Client: The target is a DUF732 domain-containing protein from Mycobacterium asiaticum: MTLQDHNYTKWLSESGVNYQGRVSTQWMIDQAHTTCSMLDQDPTPATYQATMARLVGGPGNFTQQEAKSTVYAAIQTYCHNHISLVFG

The starting nanobody, numbered sequentially along its chain, is: QVQLVESGGGLVQAGGSLRLSCAASGFTSSHDLMRWYRQAPGKEREWVAAIVSVLDSTYYADSVKGRFTISRDNAKNTVYLQMNSLKPEDTAVYYCNVLGSSGGVGLTDYWGQGTQVTVSA

Predicted complex (target, then binder):
Amino acid sequence: MTLQDHNYTKWLSESGVNYQGRVSTQWMIDQAHTTCSMLDQDPTPATYQATMARLVGGPGNFTQQEAKSTVYAAIQTYCHNHISLVFG
Amino acid sequence: QVQLVESGGGLVQAGGSLRLSCAASGFTSSHDLMRWYRQAPGKEREWVAAIVSVLDSTYYADSVKGRFTISRDNAKNTVYLQMNSLKPEDTAVYYCNVLGSSGGVGLTDYWGQGTQVTVSA
Repeated sequence: MTLQDHNYTKWLSESGVNYQGRVSTQWMIDQAHTTCSMLDQDPTPATYQATMARLVGGPGNFTQQEAKSTVYAAIQTYCHNHISLVFG
Repeated sequence: QVQLVESGGGLVQAGGSLRLSCAASGFTSSHDLMRWYRQAPGKEREWVAAIVSVLDSTYYADSVKGRFTISRDNAKNTVYLQMNSLKPEDTAVYYCNVLGSSGGVGLTDYWGQGTQVTVSA
């Protein structure tokens, strides 16, 4: 795990996103990169909403609040050039 | 238990200045995102400025860059929006927003009541 990966998992914990027991830490990191790849390809509000919807509908059974927090953490950690999409 | 208290709105002449305040309480996460939005009559609400509470990193909409400054007093957990060189098109209800946690799972959007800013020609 990279230093960025440690910062990401720390951010998730401090935001109250407890994914342990539902999905692996590596799965969470992989989804963060998927989030960034989606936004790199199409940096629009619709794609931002889709990144959250993928998590809600995925294997982790994330709530809307958890998904929003997770995507915020992912963007801030791995692709902060997209952070304005979080602002709305 | 979460509370956002906005203040500082009013009537001002074009070219003038106002300072908005948003006092936030009841939040438990250090990763809160504090933002200002505005909504003019008949228009959709638009984002104005943002600050990440722990990093003091600031962000602005293009329409306000160079005129507005967001800042935070960490000791008071209060965010400010200094609005200079005000124009009639800045007239709107300004809303404070916090993406934060009150001890629950994940972060939630919390909104203030809004404060009216009116800029006369």

Consultant: All structures and binding outcomes here are computed predictions, with no measured affinities behind them.

Client: How would Leu33Glu, Tyr59His, Leu107Val and Asp109Ser together change the interaction with the target?

Consultant: They are predicted to weaken it greatly, leaving no reliable pose. In the starting design, binder Leu33 packs against target Tyr72 and Phe87, Tyr59 against Ile83 and Phe87, and Leu107 against Ser15, Ser69 and Tyr72. Binder Asp109 forms a salt bridge with target Lys68. Disturbing so much is plausibly costly, but no single swap can be blamed. The starting design remains our template.

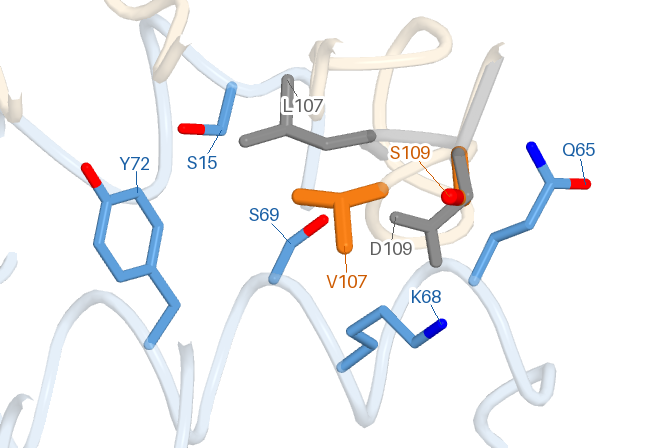
Leu107Val and Asp109Ser near target Ser15, Lys68 and Tyr72, with old side chains gray, new ones orange and target residues blue. The close-ups each come from a single predicted structure, whose polar contacts are dashed; the text follows the consensus of the predictions, so the two can differ.

Client: Quick sanity check on Ala50Tyr: gain, loss, or wash?

Consultant: A large predicted loss. Binder Ala50, in CDR2, sits against target Phe87, and the mutant has no dependable pose. I infer a snug fit that tolerates little change of shape, let alone an added ring.

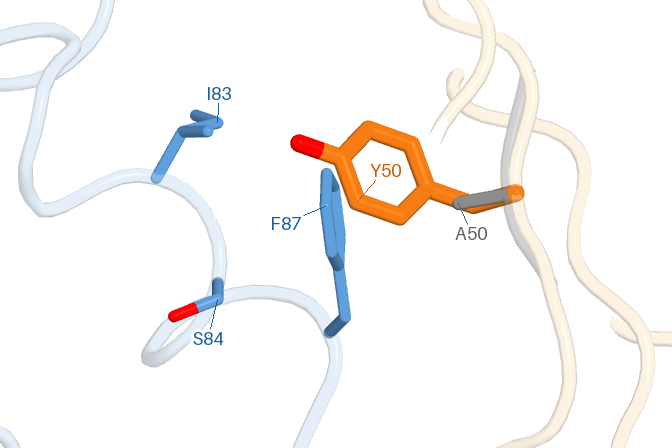
Ala50Tyr overlaid on the template's pose, with target Ile83, Ser84 and Phe87.

Client: Might the Leu99Phe mutant be expected to bind more poorly?

Consultant: No, it is expected to bind better, and it becomes the template. Both side chains at this CDR3 position pack against target Lys68 and Tyr72. The partners are unchanged, so perhaps the flat ring simply fits the lysine's hydrocarbon stem and the tyrosine more fully.

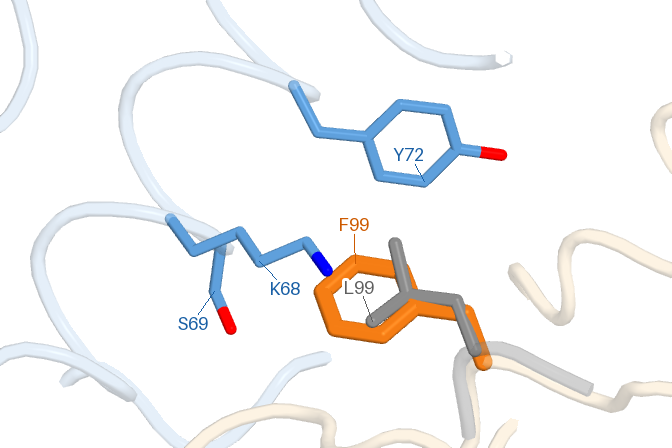
Leu99Phe with target Lys68, Ser69 and Tyr72.

Client: Is combining Ser30Arg, His31Met, Val54Leu and Gly104Pro favourable for binding?

Consultant: Yes, the prediction is favourable. Binder Ser30 only grazes target Glu14, whereas Arg30 forms a salt bridge with it and hydrogen-bonds to Ser15. Met31 gives up histidine's contacts with target Trp11, Glu14 and Tyr72, but binder Asp32 picks up Trp11 and Tyr72. Position 54 trades target Trp11 for Gln76, and Pro104 has no steady contact. Binder Leu107 shifts from target Tyr72 to Trp11, while Val105 leaves Glu66. The salt bridge is an attractive explanation, but credit belongs to the group, and all four swaps enter the template.

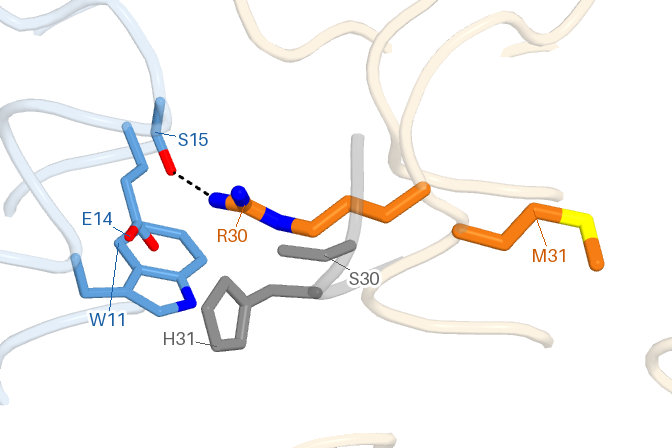
His31Met and Ser30Arg with target Trp11, Glu14 and Ser15.

Client: Do Arg30Ser, Leu54Val, Phe99Leu and Val105Asn leave affinity intact?

Consultant: No, predicted affinity drops sharply, and no credible pose emerges. Three swaps restore starting residues, giving up the arginine that pairs with target Glu14, the leucine on Gln76 and the ring on Lys68 and Tyr72. Binder Val105 only brushes target Gln65. The reversals probably matter, though the asparagine could contribute too.

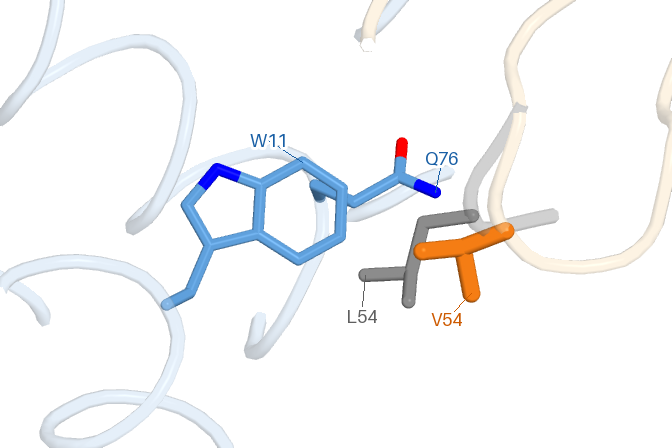
Leu54Val with target Trp11 and Gln76.

Client: What would Arg30Tyr, Leu33Ile, Val52Leu and Leu55Asn do to the interaction?

Consultant: They would weaken it severely in the model, which cannot place this mutant with confidence. Tyrosine lacks the charge for a salt bridge to target Glu14, and asparagine replaces a leucine resting on His80. Binder positions 33 and 52 stay hydrophobic but change shape beside target Phe87. Any of these could be responsible.

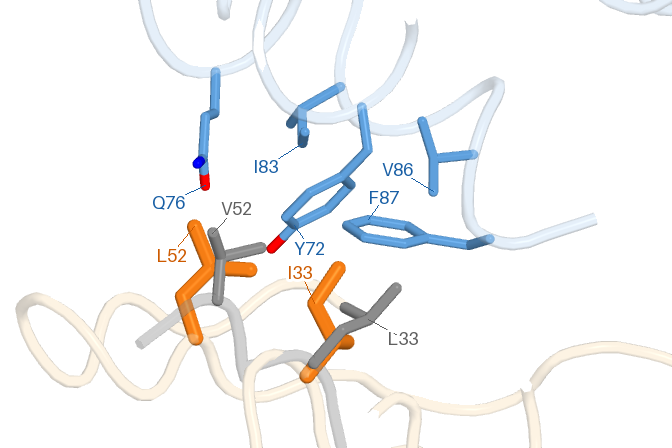
Leu33Ile and Val52Leu overlaid on the template's pose, with target Tyr72, Val86 and Phe87.

Client: Asp32Val, Leu33Met, Arg35Met and Phe99Gln: gain, loss, or wash?

Consultant: A heavy computed loss, without a trustworthy pose. Binder Asp32, Leu33 and Phe99 all contact target Tyr72. Binder Arg35 lies near the like charge of target Lys68, but it also packs on Phe87 and hydrogen-bonds to the backbone of Val86 and Phe87. Methionine removes the possible repulsion along with those hydrogen-bond donors. The individual effects cannot be separated.

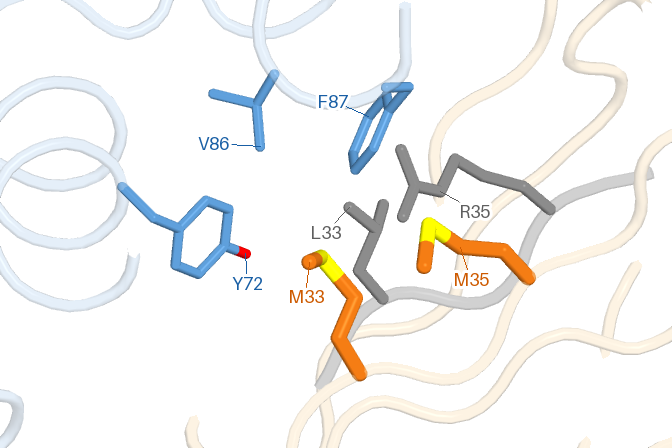
Leu33Met and Arg35Met with target Tyr72, Val86 and Phe87.

Client: Might a mutant with Asp32Ser, Leu54Asp, Leu55Ile and Gly106Arg bind more poorly?

Consultant: Yes, much poorer binding is expected, with no convincing pose. In the template, Asp32 meets target Trp11 and Tyr72, Leu54 meets Gln76, and Leu55 meets His80. Binder Gly106 lightly touches target Ser15 and Gln65. An arginine may crowd that spot, or aspartate may spoil the packing at 54, but neither idea is isolated here.

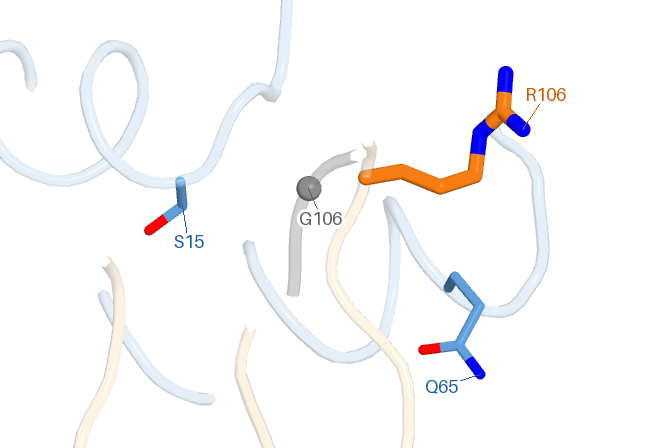
Gly106Arg with target Ser15 and Gln65.

Client: Could you say whether Tyr59Arg is a favourable change?

Consultant: It is predicted to be strongly unfavourable. Binder Tyr59, in CDR2, lies against target Ile83 and Phe87, and the mutant yields no reliable pose. That hydrophobic pair probably suits a broad aromatic ring much better than a flexible, charged side chain.

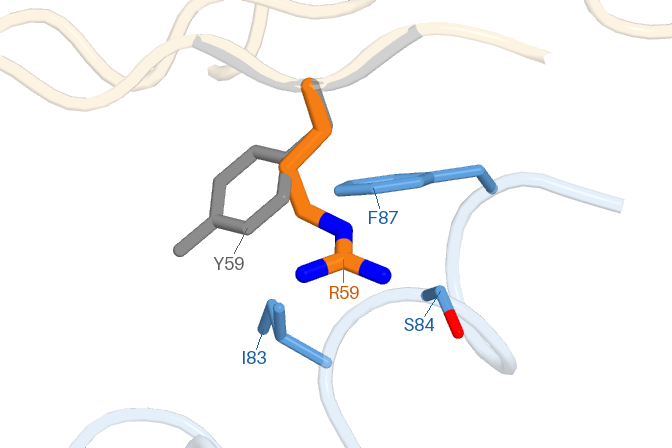
Tyr59Arg overlaid on the template's pose, with target Ile83, Ser84 and Phe87.

Client: Does Val105Gly leave the binder's affinity intact?

Consultant: Predicted affinity actually increases, so this becomes the template. Binder Val105 makes only glancing contact with target Gln65. Gly105 uses its backbone to hydrogen-bond to Gln65 and to the backbone of target Gly16, and binder Gly106 also gains a backbone bond to Gly16. Dropping the branched side chain likely lets CDR3 settle closer to this target loop.

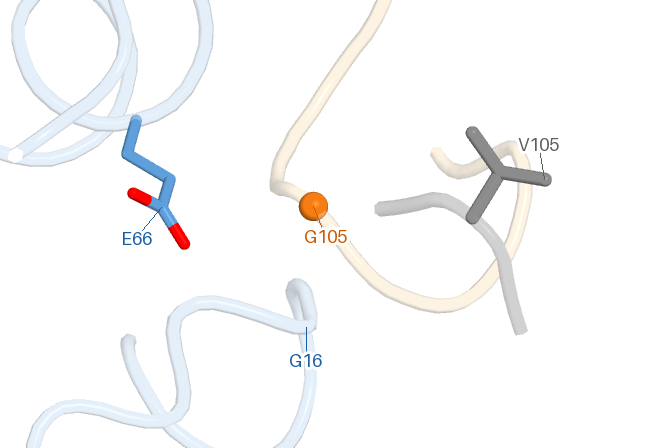
Val105Gly with target Gly16 and Glu66.

Client: How would Leu33Gln change the interaction?

Consultant: It would weaken it greatly, according to the prediction. Binder Leu33, in CDR1, bridges target Tyr72 and Phe87, while glutamine keeps only Tyr72. Binder Arg35 also loses its hold on target Val86 and Phe87, and new packing on Tyr72 by binder Asp32 and Leu107 does not compensate. Leucine's shape and nonpolar surface seem suited to spanning the two rings.

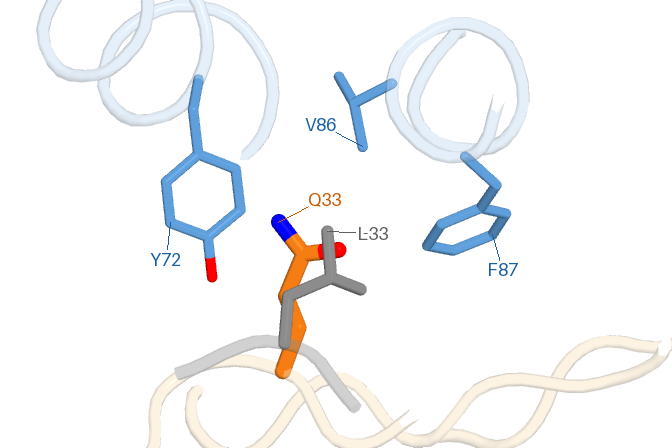
Leu33Gln with target Tyr72, Val86 and Phe87.

Client: Quick check on Phe99Ile: gain, loss, or wash?

Consultant: A large predicted loss, with the pose left uncertain. Binder Phe99 covers target Lys68 and Tyr72, as leucine does in the starting design, so being hydrophobic is apparently not enough. Isoleucine branches right beside the backbone, which may prevent the fit that the other two achieve.

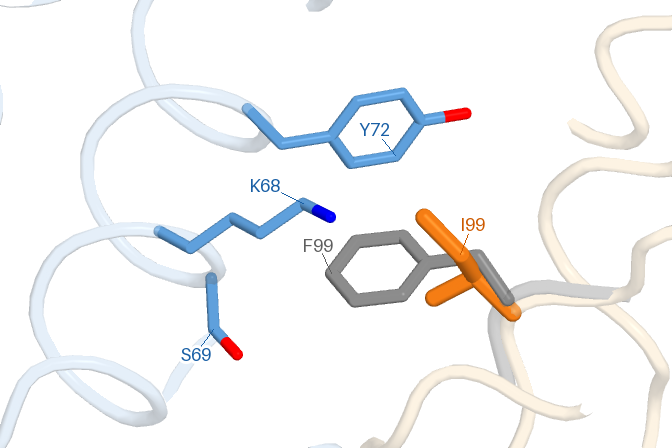
Phe99Ile overlaid on the template's pose, with target Lys68, Ser69 and Tyr72.

Client: Might Asp109Arg be expected to bind more poorly?

Consultant: Yes, far poorer binding is expected, and no dependable pose appears. Binder Asp109, in CDR3, forms the salt bridge to target Lys68. Reversing the charge removes that pairing and presumably puts two positive groups close together.

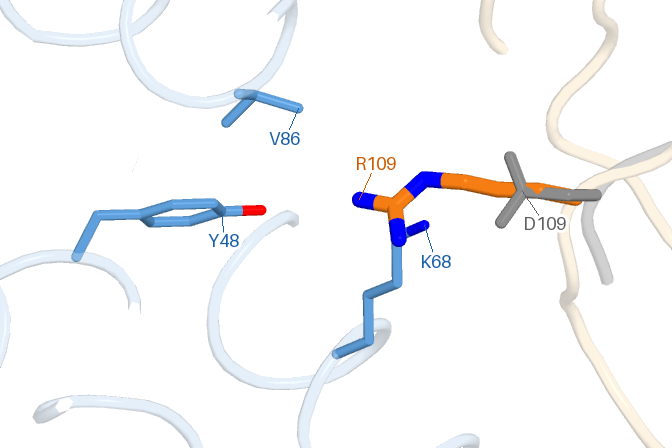
Asp109Arg overlaid on the template's pose, with target Tyr48, Lys68 and Val86.

Client: Is Leu107Lys favourable for binding the target?

Consultant: No, it is computed to be very unfavourable. Like leucine, binder Lys107 packs against target Trp11 and Ser15 and keeps a backbone hydrogen bond to Ser69, but the one to Gln65 disappears. Binder Arg30 and Asp32 lose hydrogen bonds to target Ser15 and Tyr72, respectively, despite some new packing elsewhere. A charge may be costly beside the tryptophan, though the contacts only partly explain such a drop.

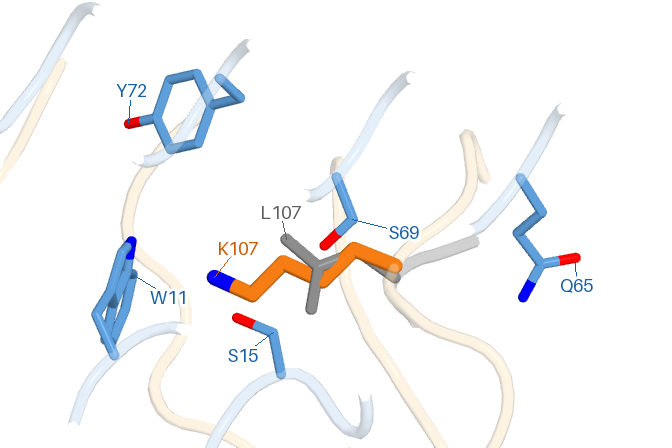
Leu107Lys with target Trp11, Ser15, Gln65, Ser69 and Tyr72.

Client: Does Ala50Pro leave affinity intact?

Consultant: No, predicted affinity falls steeply. Proline still packs against target Phe87, and binder Leu107 even gains contact with target Tyr72, so the contacts do not explain this. Proline may strain the binder's strand, since it restricts the backbone and lacks an amide hydrogen.

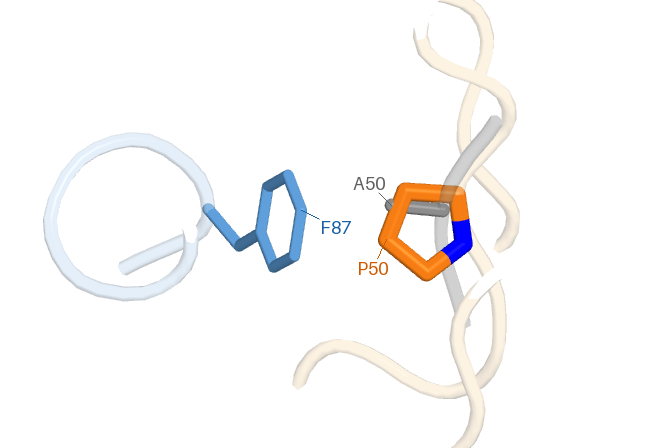
Ala50Pro with target Phe87.

Client: How would Val52Asp, Tyr59Asn, Thr108Ile and Asp109Glu change the interaction?

Consultant: They are predicted to weaken it greatly, and the pose shifts. Binder positions 52 and 59 leave target Phe87: Asp52 hydrogen-bonds to Thr25, and Asn59 just skims Gln20. Ile108 loses threonine's hydrogen bond to target Gln65, and Glu109 makes no steady contact despite keeping its charge. Binder Asp32 and Leu33 also let go of target Tyr72. Making two hydrophobic contacts polar may dislodge the binder, but all four swaps are candidates.

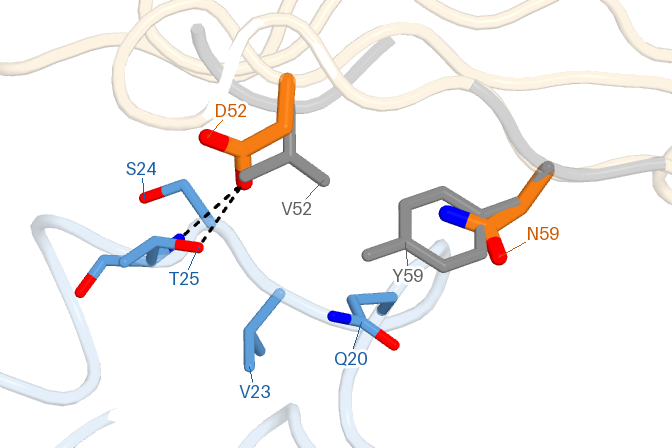
Val52Asp and Tyr59Asn with target Gln20, Val23, Ser24 and Thr25.

Client: And Leu55Ala: gain, loss, or wash?

Consultant: A predicted loss, plain but not drastic. Binder Leu55, in CDR2, packs against target His80, whereas alanine makes no lasting contact. It is probably too short to reach, which suggests a useful supporting role for the leucine.

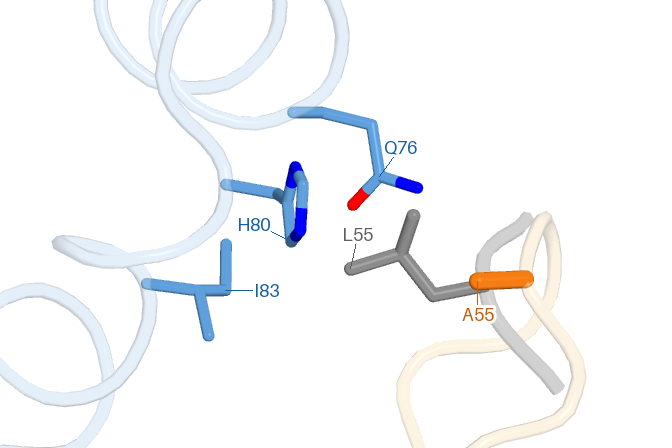
Leu55Ala with target Gln76, His80 and Ile83.

Client: Might a mutant with Arg35Gln, Ala50Leu, Gly105His and Leu107His bind more poorly?

Consultant: Yes, much weaker binding is expected, with no credible pose. Binder Arg35 and Ala50 both border target Phe87, Gly105 hydrogen-bonds to Gly16 and Gln65, and Leu107 packs on Trp11 and Ser15. Added bulk at 50 and 105 could obstruct close approaches, although the other two swaps may share the blame.

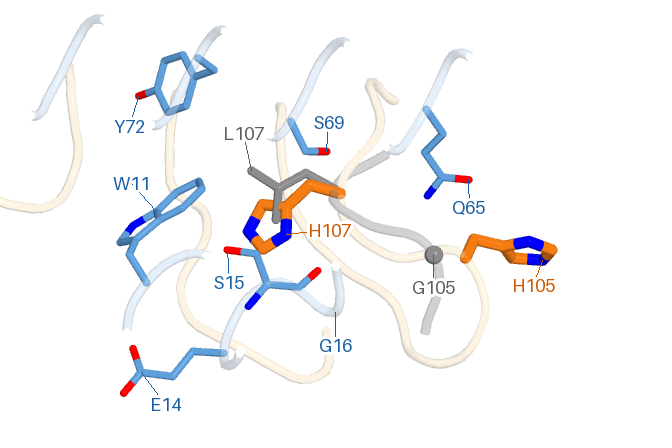
Leu107His and Gly105His overlaid on the template's pose, with target Trp11, Ser15, Gly16 and Gln65.

Client: Which design comes out best overall?

Consultant: The template carrying Ser30Arg, His31Met, Val54Leu, Leu99Phe, Gly104Pro and Val105Gly. It is predicted to bind far better than the start, with a confidently modelled interface. Its sequence is: QVQLVESGGGLVQAGGSLRLSCAASGFTSRMDLMRWYRQAPGKEREWVAAIVSLLDSTYYADSVKGRFTISRDNAKNTVYLQMNSLKPEDTAVYYCNVFGSSGPGGLTDYWGQGTQVTVSA

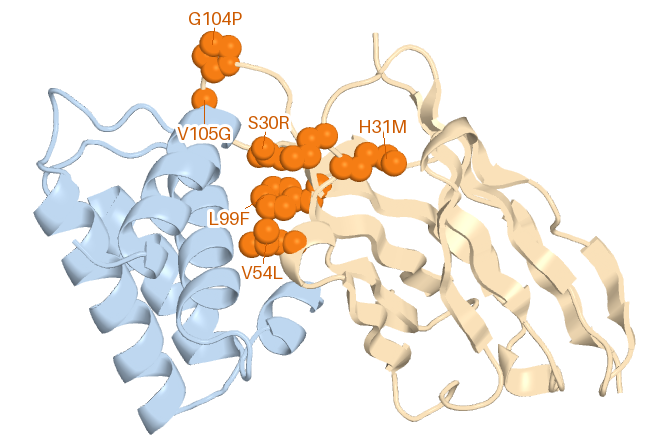
The final complex, with the target pale blue, the binder pale orange and side chains that differ from the start as orange spheres.

Client: So what does this target want from a binder?

Consultant: The predictions favour a close-fitting cradle around target Phe87, built from binder Leu33, Trp47, a small Ala50, Val52 and an aromatic Tyr59. Binder Arg35 and Tyr37 add hydrogen bonds to the nearby target backbone. Target Lys68 and Tyr72 favour phenylalanine at binder position 99, with Asp109 supplying the lysine's countercharge.

Around target Trp11, Glu14 and Ser15, they favour a nonpolar Leu107 and, with less direct evidence, Arg30 and Asp32. Glycine at 105 lets the CDR3 backbone bond to target Gly16 and Gln65, and Leu55 provides the reach to His80.

They argue against polar or charged replacements at binder positions 33, 59 and 107, bulk or proline at 50, isoleucine at 99, shortening 55, and a positive charge at 109.